Mutating a minibinder against a Paenibacillus DUF3888 protein

An arginine stands at one edge of the binding site on this DUF3888 domain-containing protein from Paenibacillus, a positive charge beside a largely hydrophobic surface. The starting design, an 84-residue minibinder, covers that surface and pairs its strands with the target's N-terminal strand. Every structure and binding outcome here is computed, and nothing has been measured.

Target sequence: MMITSGQMKDLEKKIDEIYSNKLNYSPEVYPYFVNVTNVQRVNGFRGFHFLICLEVVPTVGPHIPVGKDSLTFDISPVNPNNVKLISWKHLKDPKKADFPPNWMDVINWNF

Starting binder: GLHSIGALIVSDFDEDAEELKEEFESLSSDDPDEQVEKISKLLKRFGAHFKIQPVKDNDGDDIYIFIFTKGGKLYFVVVEVPKN

Folding the sequences together gives this model.
């Protein structure tokens, strides 16, 4: 049985970049709001090289969703940078209709 | 032979990474559900909040993926069970 682990480097930075002109707060990524959508084993069995695709819903305050993003990580246990963000796609922007009135100041509505 | 157990830990917690690696290396179970439970207990002991998602890879092999946070950083654990 094989176990591979690591930090999803640059996930928080990329999310901050995506939302930097949309929010007045930095959003958070909570594990419950991460969904693994695809796992590909690269170079077959025993390569120990994975592409992992995630959909994340960043949140603010009491876990209010602010969007949705797809991110793909290249994971290789034999590489010094064994976790690398290789692509991303922004899927959903915040909308005023989705927010409680007392949380409207979270969003920079000039985007 | 015996089942191969391996772990690669990439962490900003050098001290914690060594302890976590040692703990993972001491895990010995052929039952994926038992292995998931052992990892869950380990993550709880390190104070991590986590989600477990079972998936299949592109070869149809079972994989358990943990997503967890510690110290404001997001981590993963991929647990695969070899078919041979």
């Amino acid at each position: 049985m094989m176990i591979t682990s690591g930090q999803m480097k640059d996930l928080e930075k990329k999310i901050d970049e995506i939302y930097s002109n949309k929010l007045n707060y930095s959003p958070e990524v909570y594990p419950y709001f991460v969904n693994v959508t695809n796992v590909q084993r690269v170079n077959g069995f025993r390569g120990f090289h994975f592409l992992i695709c995630l959909e994340v819903v960043p949140t603010v305050g009491p876990h209010i969703p602010v969007g949705k993003d797809s991110l793909t990580f290249d994971i290789s246990p034999v590489n010094p940078n064994n976790v690398k963000l290789i692509s991303w796609k922004h899927l959903k922007d915040p909308k005023k209709a989705d927010f409680p009135p007392n949380w409207m100041d979270v969003i920079n509505w000039n985007f | 032979g015996l089942h191969s157990i391996g772990a690669l830990i990439v962490s900003d917690f050098d001290e914690d990474a060594e302890e976590l690696k040692e703990e993972f290396e001491s895990l010995s179970s052929d039952d994926p559900d038992e292995q998931v439970e052992k990892i869950s207990k380990l993550l709880k002991r390190f104070g991590a909040h986590f989600k477990i998602q079972p998936v299949k890879d592109n070869d149809g092999d079972d994989i358990y993926i943990f997503i967890f946070t510690k110290g404001g950083k997001l981590y993963f654990v991929v647990v695969e069970v070899p078919k041979n």

Each round mutates the current lead, the best binder so far, beginning with the starting design.

Round 1. Q: Does the valine 10 to glutamate variant enhance binding to the target? A: No, predicted binding is unaltered, and the mutation is not kept. The binder's loop residue Val10 makes backbone hydrogen bonds with target Ser5 and Gln7 and rests against Asn82, whereas Glu10 holds no lasting contact. New packing of binder Val78 against target Phe48, and binder Val79 against target Ile3, may offset the loss.

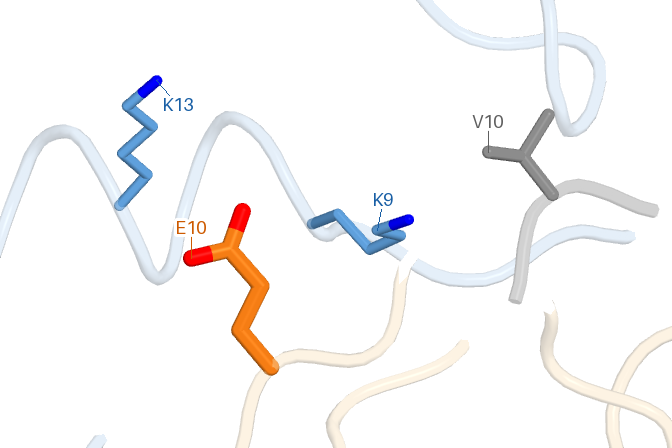
Valine 10 to glutamate near target Lys9 and Lys13, with the old binder overlaid on the new pose, the old side chain gray, the new one orange and target residues blue. These views use one predicted model apiece and draw its polar contacts as dashes; the description keeps to bonds found in a majority of the models.

Round 2. Q: What's the binding verdict on aspartate 59 to glutamate? A: Indifferent: no real change is predicted, so Asp59 stays. This binder loop residue only grazes target Arg41, while the longer glutamate forms a salt bridge with it. Binder Asp57 and Glu80 already pair with that arginine, so another acid may add little.

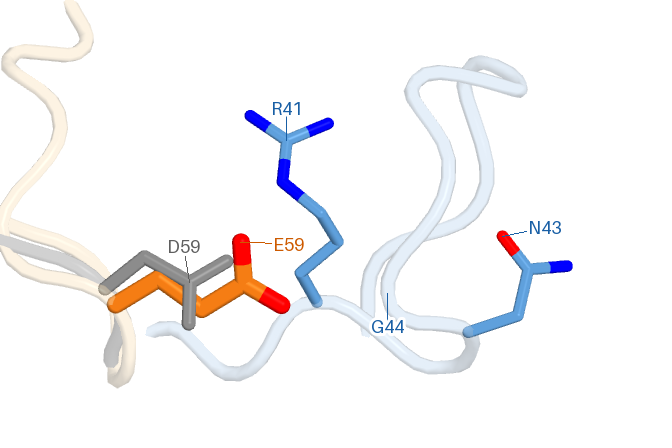
Aspartate 59 to glutamate, with target Arg41, Asn43 and Gly44.

Round 3. Q: Does aspartate 16 to tyrosine leave the binder's affinity intact? A: Yes, modelled affinity is intact, and the current lead stands. Neither side chain at this loop position steadily touches the target, which probably explains the tolerance.

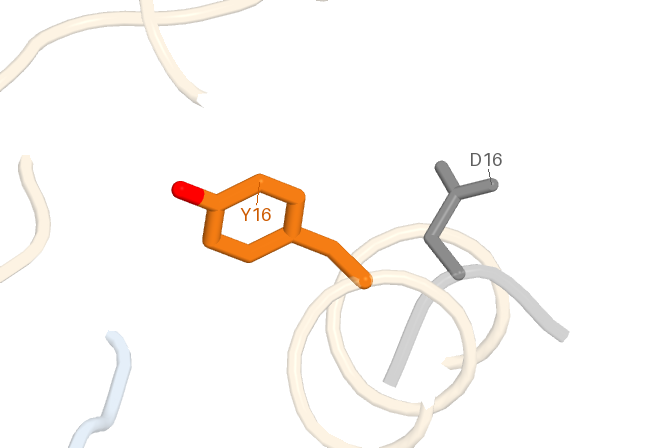
Aspartate 16 to tyrosine, with no target residue near enough to draw.

Round 4. Q: If glycine 6 to lysine were adopted, would it be worth keeping for binding purposes? A: Not especially; computed binding barely changes, and Gly6 stays. The backbone hydrogen bond at this first-strand position switches from target Ile3 to Met1, and the lysine side chain adds no contact of its own.

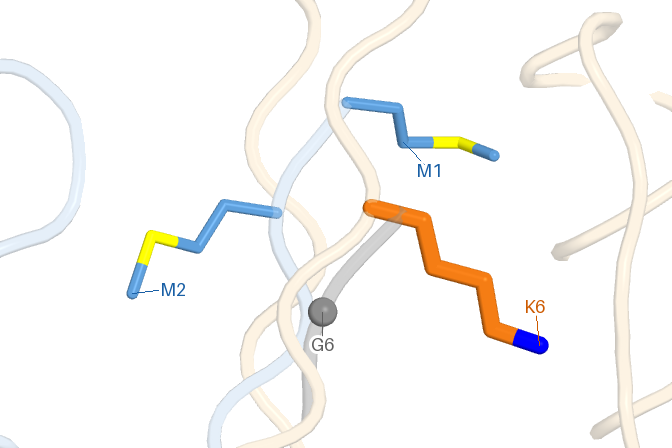
Glycine 6 to lysine, with target Met1 and Met2.

Round 5. Q: Say whether glutamate 80 to tyrosine raises binding. A: It doesn't; predicted binding is flat, and Glu80 stays. On the binder's fourth strand, Glu80 forms a salt bridge with target Arg41 and lies against Met2 and Phe50. Tyrosine keeps the backbone bond to target Met2, hydrogen bonds to Arg41 and packs against Arg41, Phe48 and Phe50. These contacts plausibly make up for the lost charge pair.

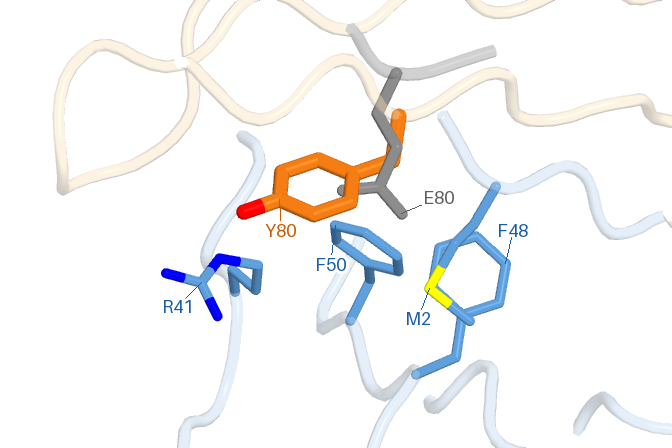
Glutamate 80 to tyrosine, with target Met2, Arg41, Phe48 and Phe50.

Round 6. Q: Is the phenylalanine 76 to leucine variant worse at binding than the current lead? A: No, it is predicted to be equivalent, and Phe76 stays. This fourth-strand residue contacts target Thr4, Ser5, Gly6, Met8, Ile75 and Val83. The smaller leucine retains only the backbone bond to target Gly6 and the packing with Met8 and Ile75, which suggests that these suffice.

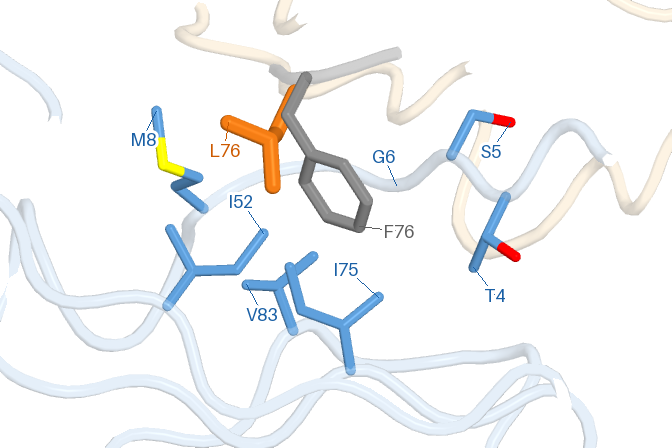
Phenylalanine 76 to leucine, with target residues including Gly6, Met8, Ile75 and Val83.

Round 7. Q: Does the valine 77 to isoleucine variant enhance binding? A: No, modelled binding is unaltered, and the mutation is dropped. Either residue at this fourth-strand position leans on target Ser5, so the extra carbon finds no new partner.

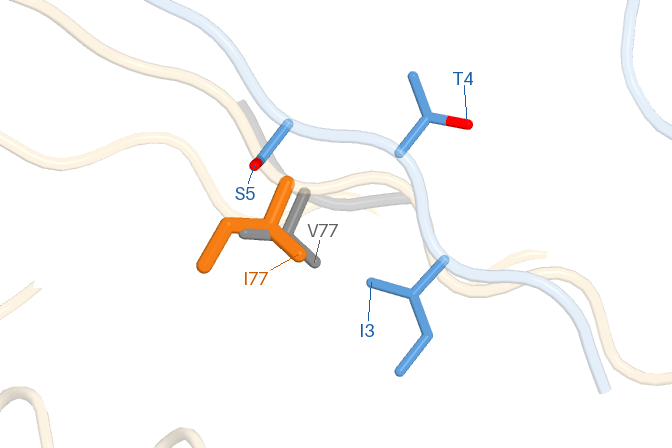
Valine 77 to isoleucine, with target Ile3, Thr4 and Ser5.

Round 8. Q: What's the binding verdict on glutamine 53 to arginine? A: Unfavorable: weaker binding is predicted, so Gln53 stays. From the binder's second strand, glutamine hydrogen bonds to target Asn35 and the backbone of Val36. Arginine keeps the Asn35 bond and still touches Val36, but loses the bond to its backbone. Nearby, binder Val55 leaves target Val36 and binder Asn58 loses its backbone pairing with target Val39, as though the longer side chain unsettles this edge.

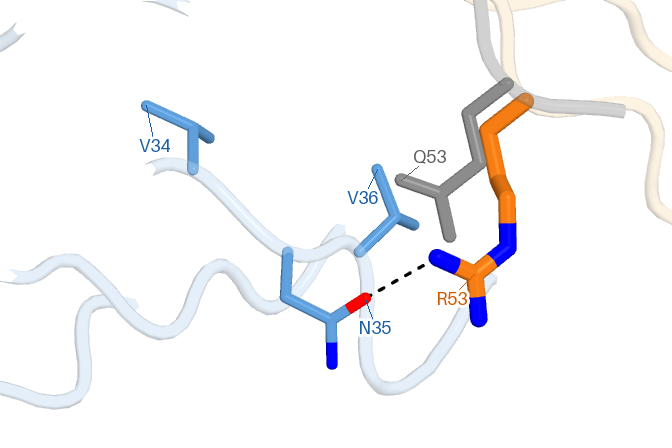
Glutamine 53 to arginine, with target Val34, Asn35 and Val36.

Round 9. Q: Does aspartate 57 to tyrosine leave affinity intact? A: No, computed affinity drops, and the mutation is rejected. Asp57, on the binder's second strand, touches target Val39 and forms a salt bridge with Arg41. The bulky, neutral tyrosine merely brushes that region, and binder Gln53 loses its hydrogen bonds to target Asn35 and Val36. Both the missing charge and the disturbed strand may contribute.

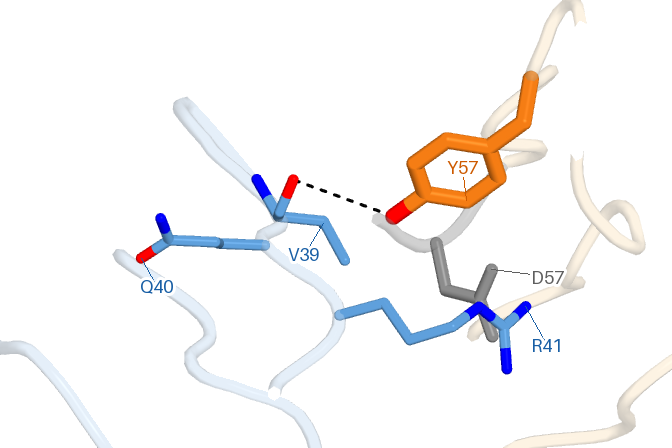
Aspartate 57 to tyrosine, with the old binder overlaid on the new pose beside target Val39, Gln40 and Arg41.

Round 10. Q: Would isoleucine 65 to methionine be worth keeping? A: Not especially; predicted binding barely changes, and Ile65 stays. From the binder's third strand, both side chains meet target Val36 and Ile52, a hydrophobic patch that seems to accept either shape.

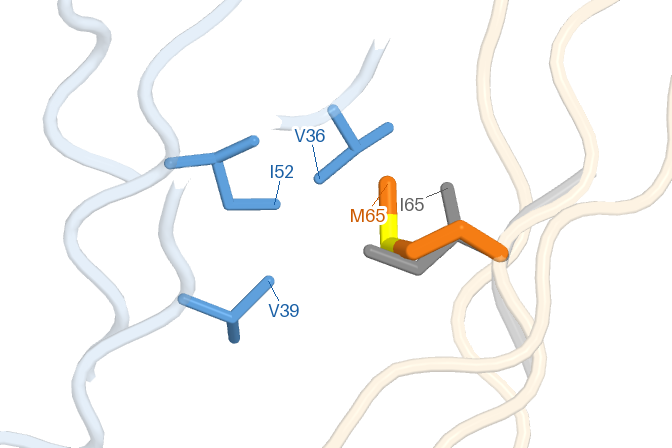
Isoleucine 65 to methionine, with target Val36, Val39 and Ile52.

Round 11. Q: Say whether valine 78 to isoleucine raises binding. A: It does in the prediction, and this variant becomes the current lead. Val78, on the binder's fourth strand, offers only backbone hydrogen bonding with target Thr4. Isoleucine keeps that and reaches target Phe50 and Ile52, probably filling hydrophobic space that valine leaves open. Elsewhere, binder Leu8 gains contact with target Phe48, while binder Val79 parts from target Met1.

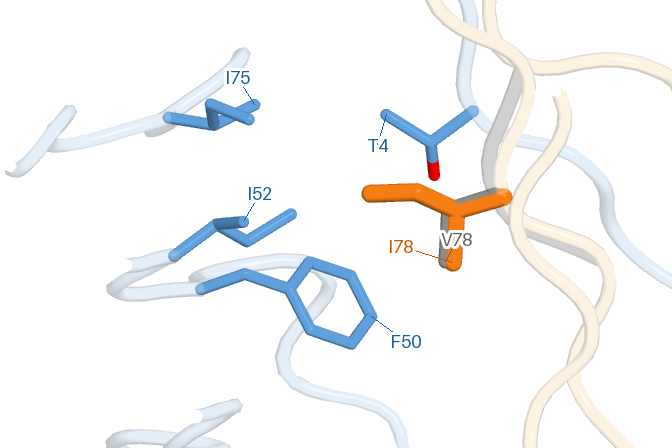
Valine 78 to isoleucine, with target Thr4, Phe50, Ile52 and Ile75.

Round 12. Q: Is the histidine 49 to proline variant worse at binding than the current lead? A: No, it is predicted to be better, so Pro49 joins Ile78 in the current lead. Both histidine and proline only skim target Pro31 from this binder loop, so local contacts do not explain the gain. Farther away, new hydrogen bonds link the backbone of binder Ser4 to target Met1 and that of binder Phe76 to target Ser5. Proline may stiffen the loop, though that is conjecture.

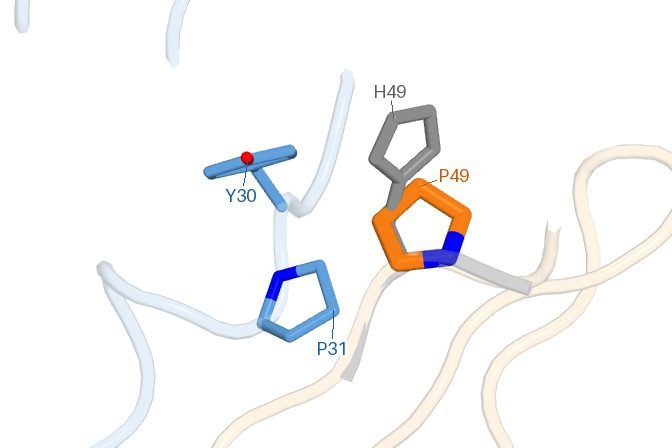
Histidine 49 to proline, with target Tyr30 and Pro31.

Round 13. Q: Does the glutamine 53 to histidine variant enhance binding? A: No, it reduces modelled binding and is dropped. Histidine sits against target Asn35 and Val36 but makes none of glutamine's hydrogen bonds to them. Binder Ser4 and Gly6 also lose backbone bonds to the target's N-terminal strand. Arginine and histidine both give up the bond to the target's Val36 backbone, suggesting that the reach and geometry of glutamine's amide matter.

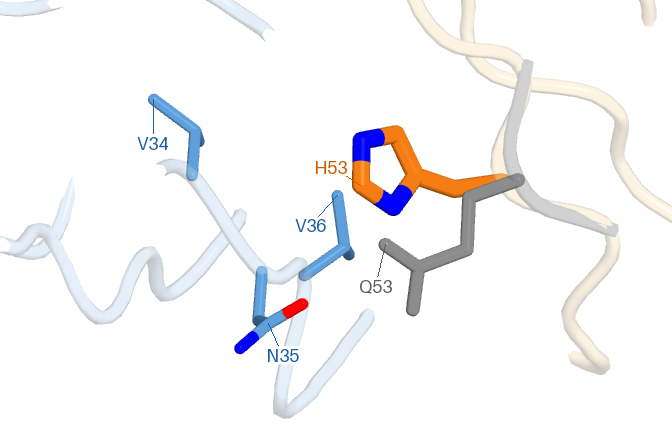
Glutamine 53 to histidine, with target Val34, Asn35 and Val36.

Round 14. Q: What's the binding verdict on glutamate 80 to lysine? A: Unfavorable: binding is expected to weaken, so Glu80 stays. Lysine keeps the backbone bond to target Met2 and lies against Met2, Arg41 and Phe50, but the salt bridge gives way to a positive charge beside Arg41. Repulsion is a likely cause, although the pairing of the binder's first strand with the target also shifts.

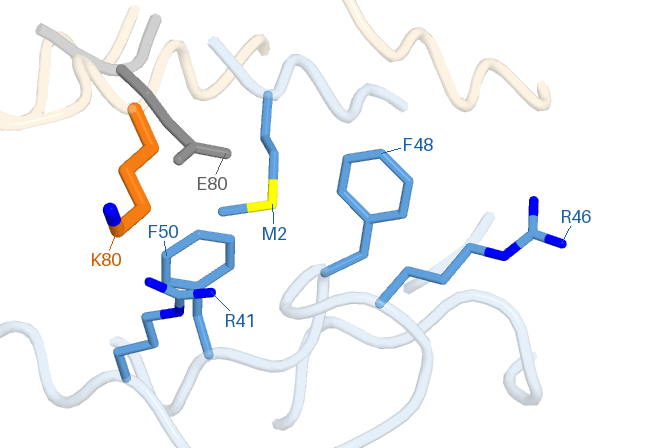
Glutamate 80 to lysine, with target Met2, Arg41, Arg46, Phe48 and Phe50.

Round 15. Q: Does lysine 73 to leucine leave affinity intact? A: Yes, predicted affinity is intact, and the current lead is unchanged. On the binder's fourth strand, lysine rests against target Gln7, whereas leucine rests against target Glu12. Lysine has no salt bridge to lose here, so the trade appears even.

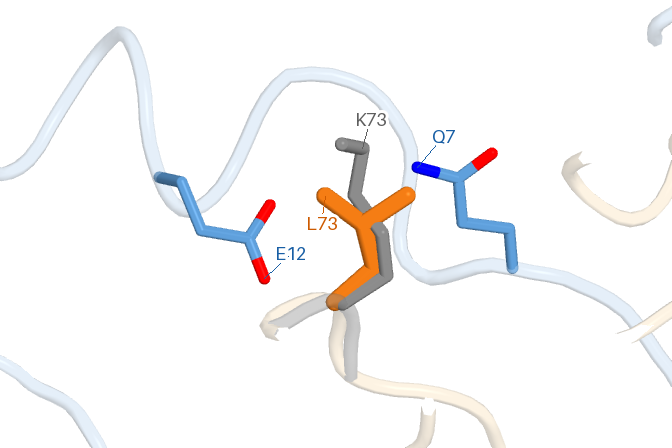
Lysine 73 to leucine, with target Gln7 and Glu12.

Round 16. Q: If glutamate 80 to glycine were adopted, would it be worth keeping? A: No, computed binding declines with it, and Glu80 stays. Glycine preserves the backbone bond to target Met2 but offers Arg41 nothing, and binder Leu8 loses its backbone bond to target Ser5. Taken with tyrosine and lysine, this suggests that the position needs a side chain that interacts favorably with Arg41. Glycine's flexibility may also loosen the strand.

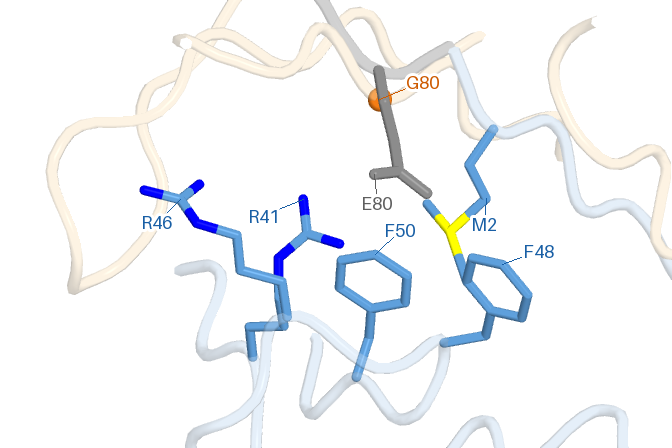
Glutamate 80 to glycine, with target Met2, Arg41, Arg46, Phe48 and Phe50.

The best design overall carries valine 78 to isoleucine and histidine 49 to proline. It is predicted to bind better than the starting design, and its interface is modelled with confidence.

Final binder: GLHSIGALIVSDFDEDAEELKEEFESLSSDDPDEQVEKISKLLKRFGAPFKIQPVKDNDGDDIYIFIFTKGGKLYFVIVEVPKN

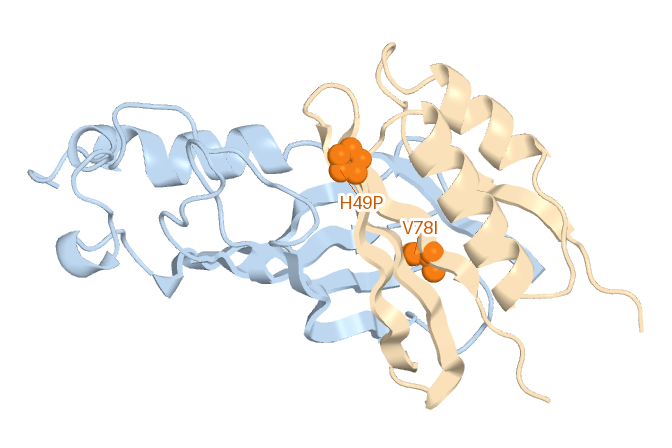
The whole final complex, with the target pale blue, the binder pale orange and the side chains that differ from the start as orange spheres.

The predictions favor a binder that pairs its backbone with the target's N-terminal strand and fills the neighboring hydrophobic surface. At binder position 78 they prefer isoleucine, which reaches target Phe50 and Ile52, to valine. Binder positions 65, 76 and 77 each tolerate another hydrophobic side chain. Proline is favored over histidine at binder position 49, for reasons the contacts leave open.

On the polar side, the predictions favor glutamine at binder position 53, bonded to target Asn35 and the Val36 backbone, and partners for target Arg41 at binder positions 57 and 80. Aspartate serves at 57 and glutamate at 80, where tyrosine does about as well in the starting design. They argue against arginine or histidine at 53, tyrosine at 57, and lysine or glycine at 80. A further salt bridge to Arg41 from binder position 59 brings no predicted gain, so a new contact is not by itself an improvement.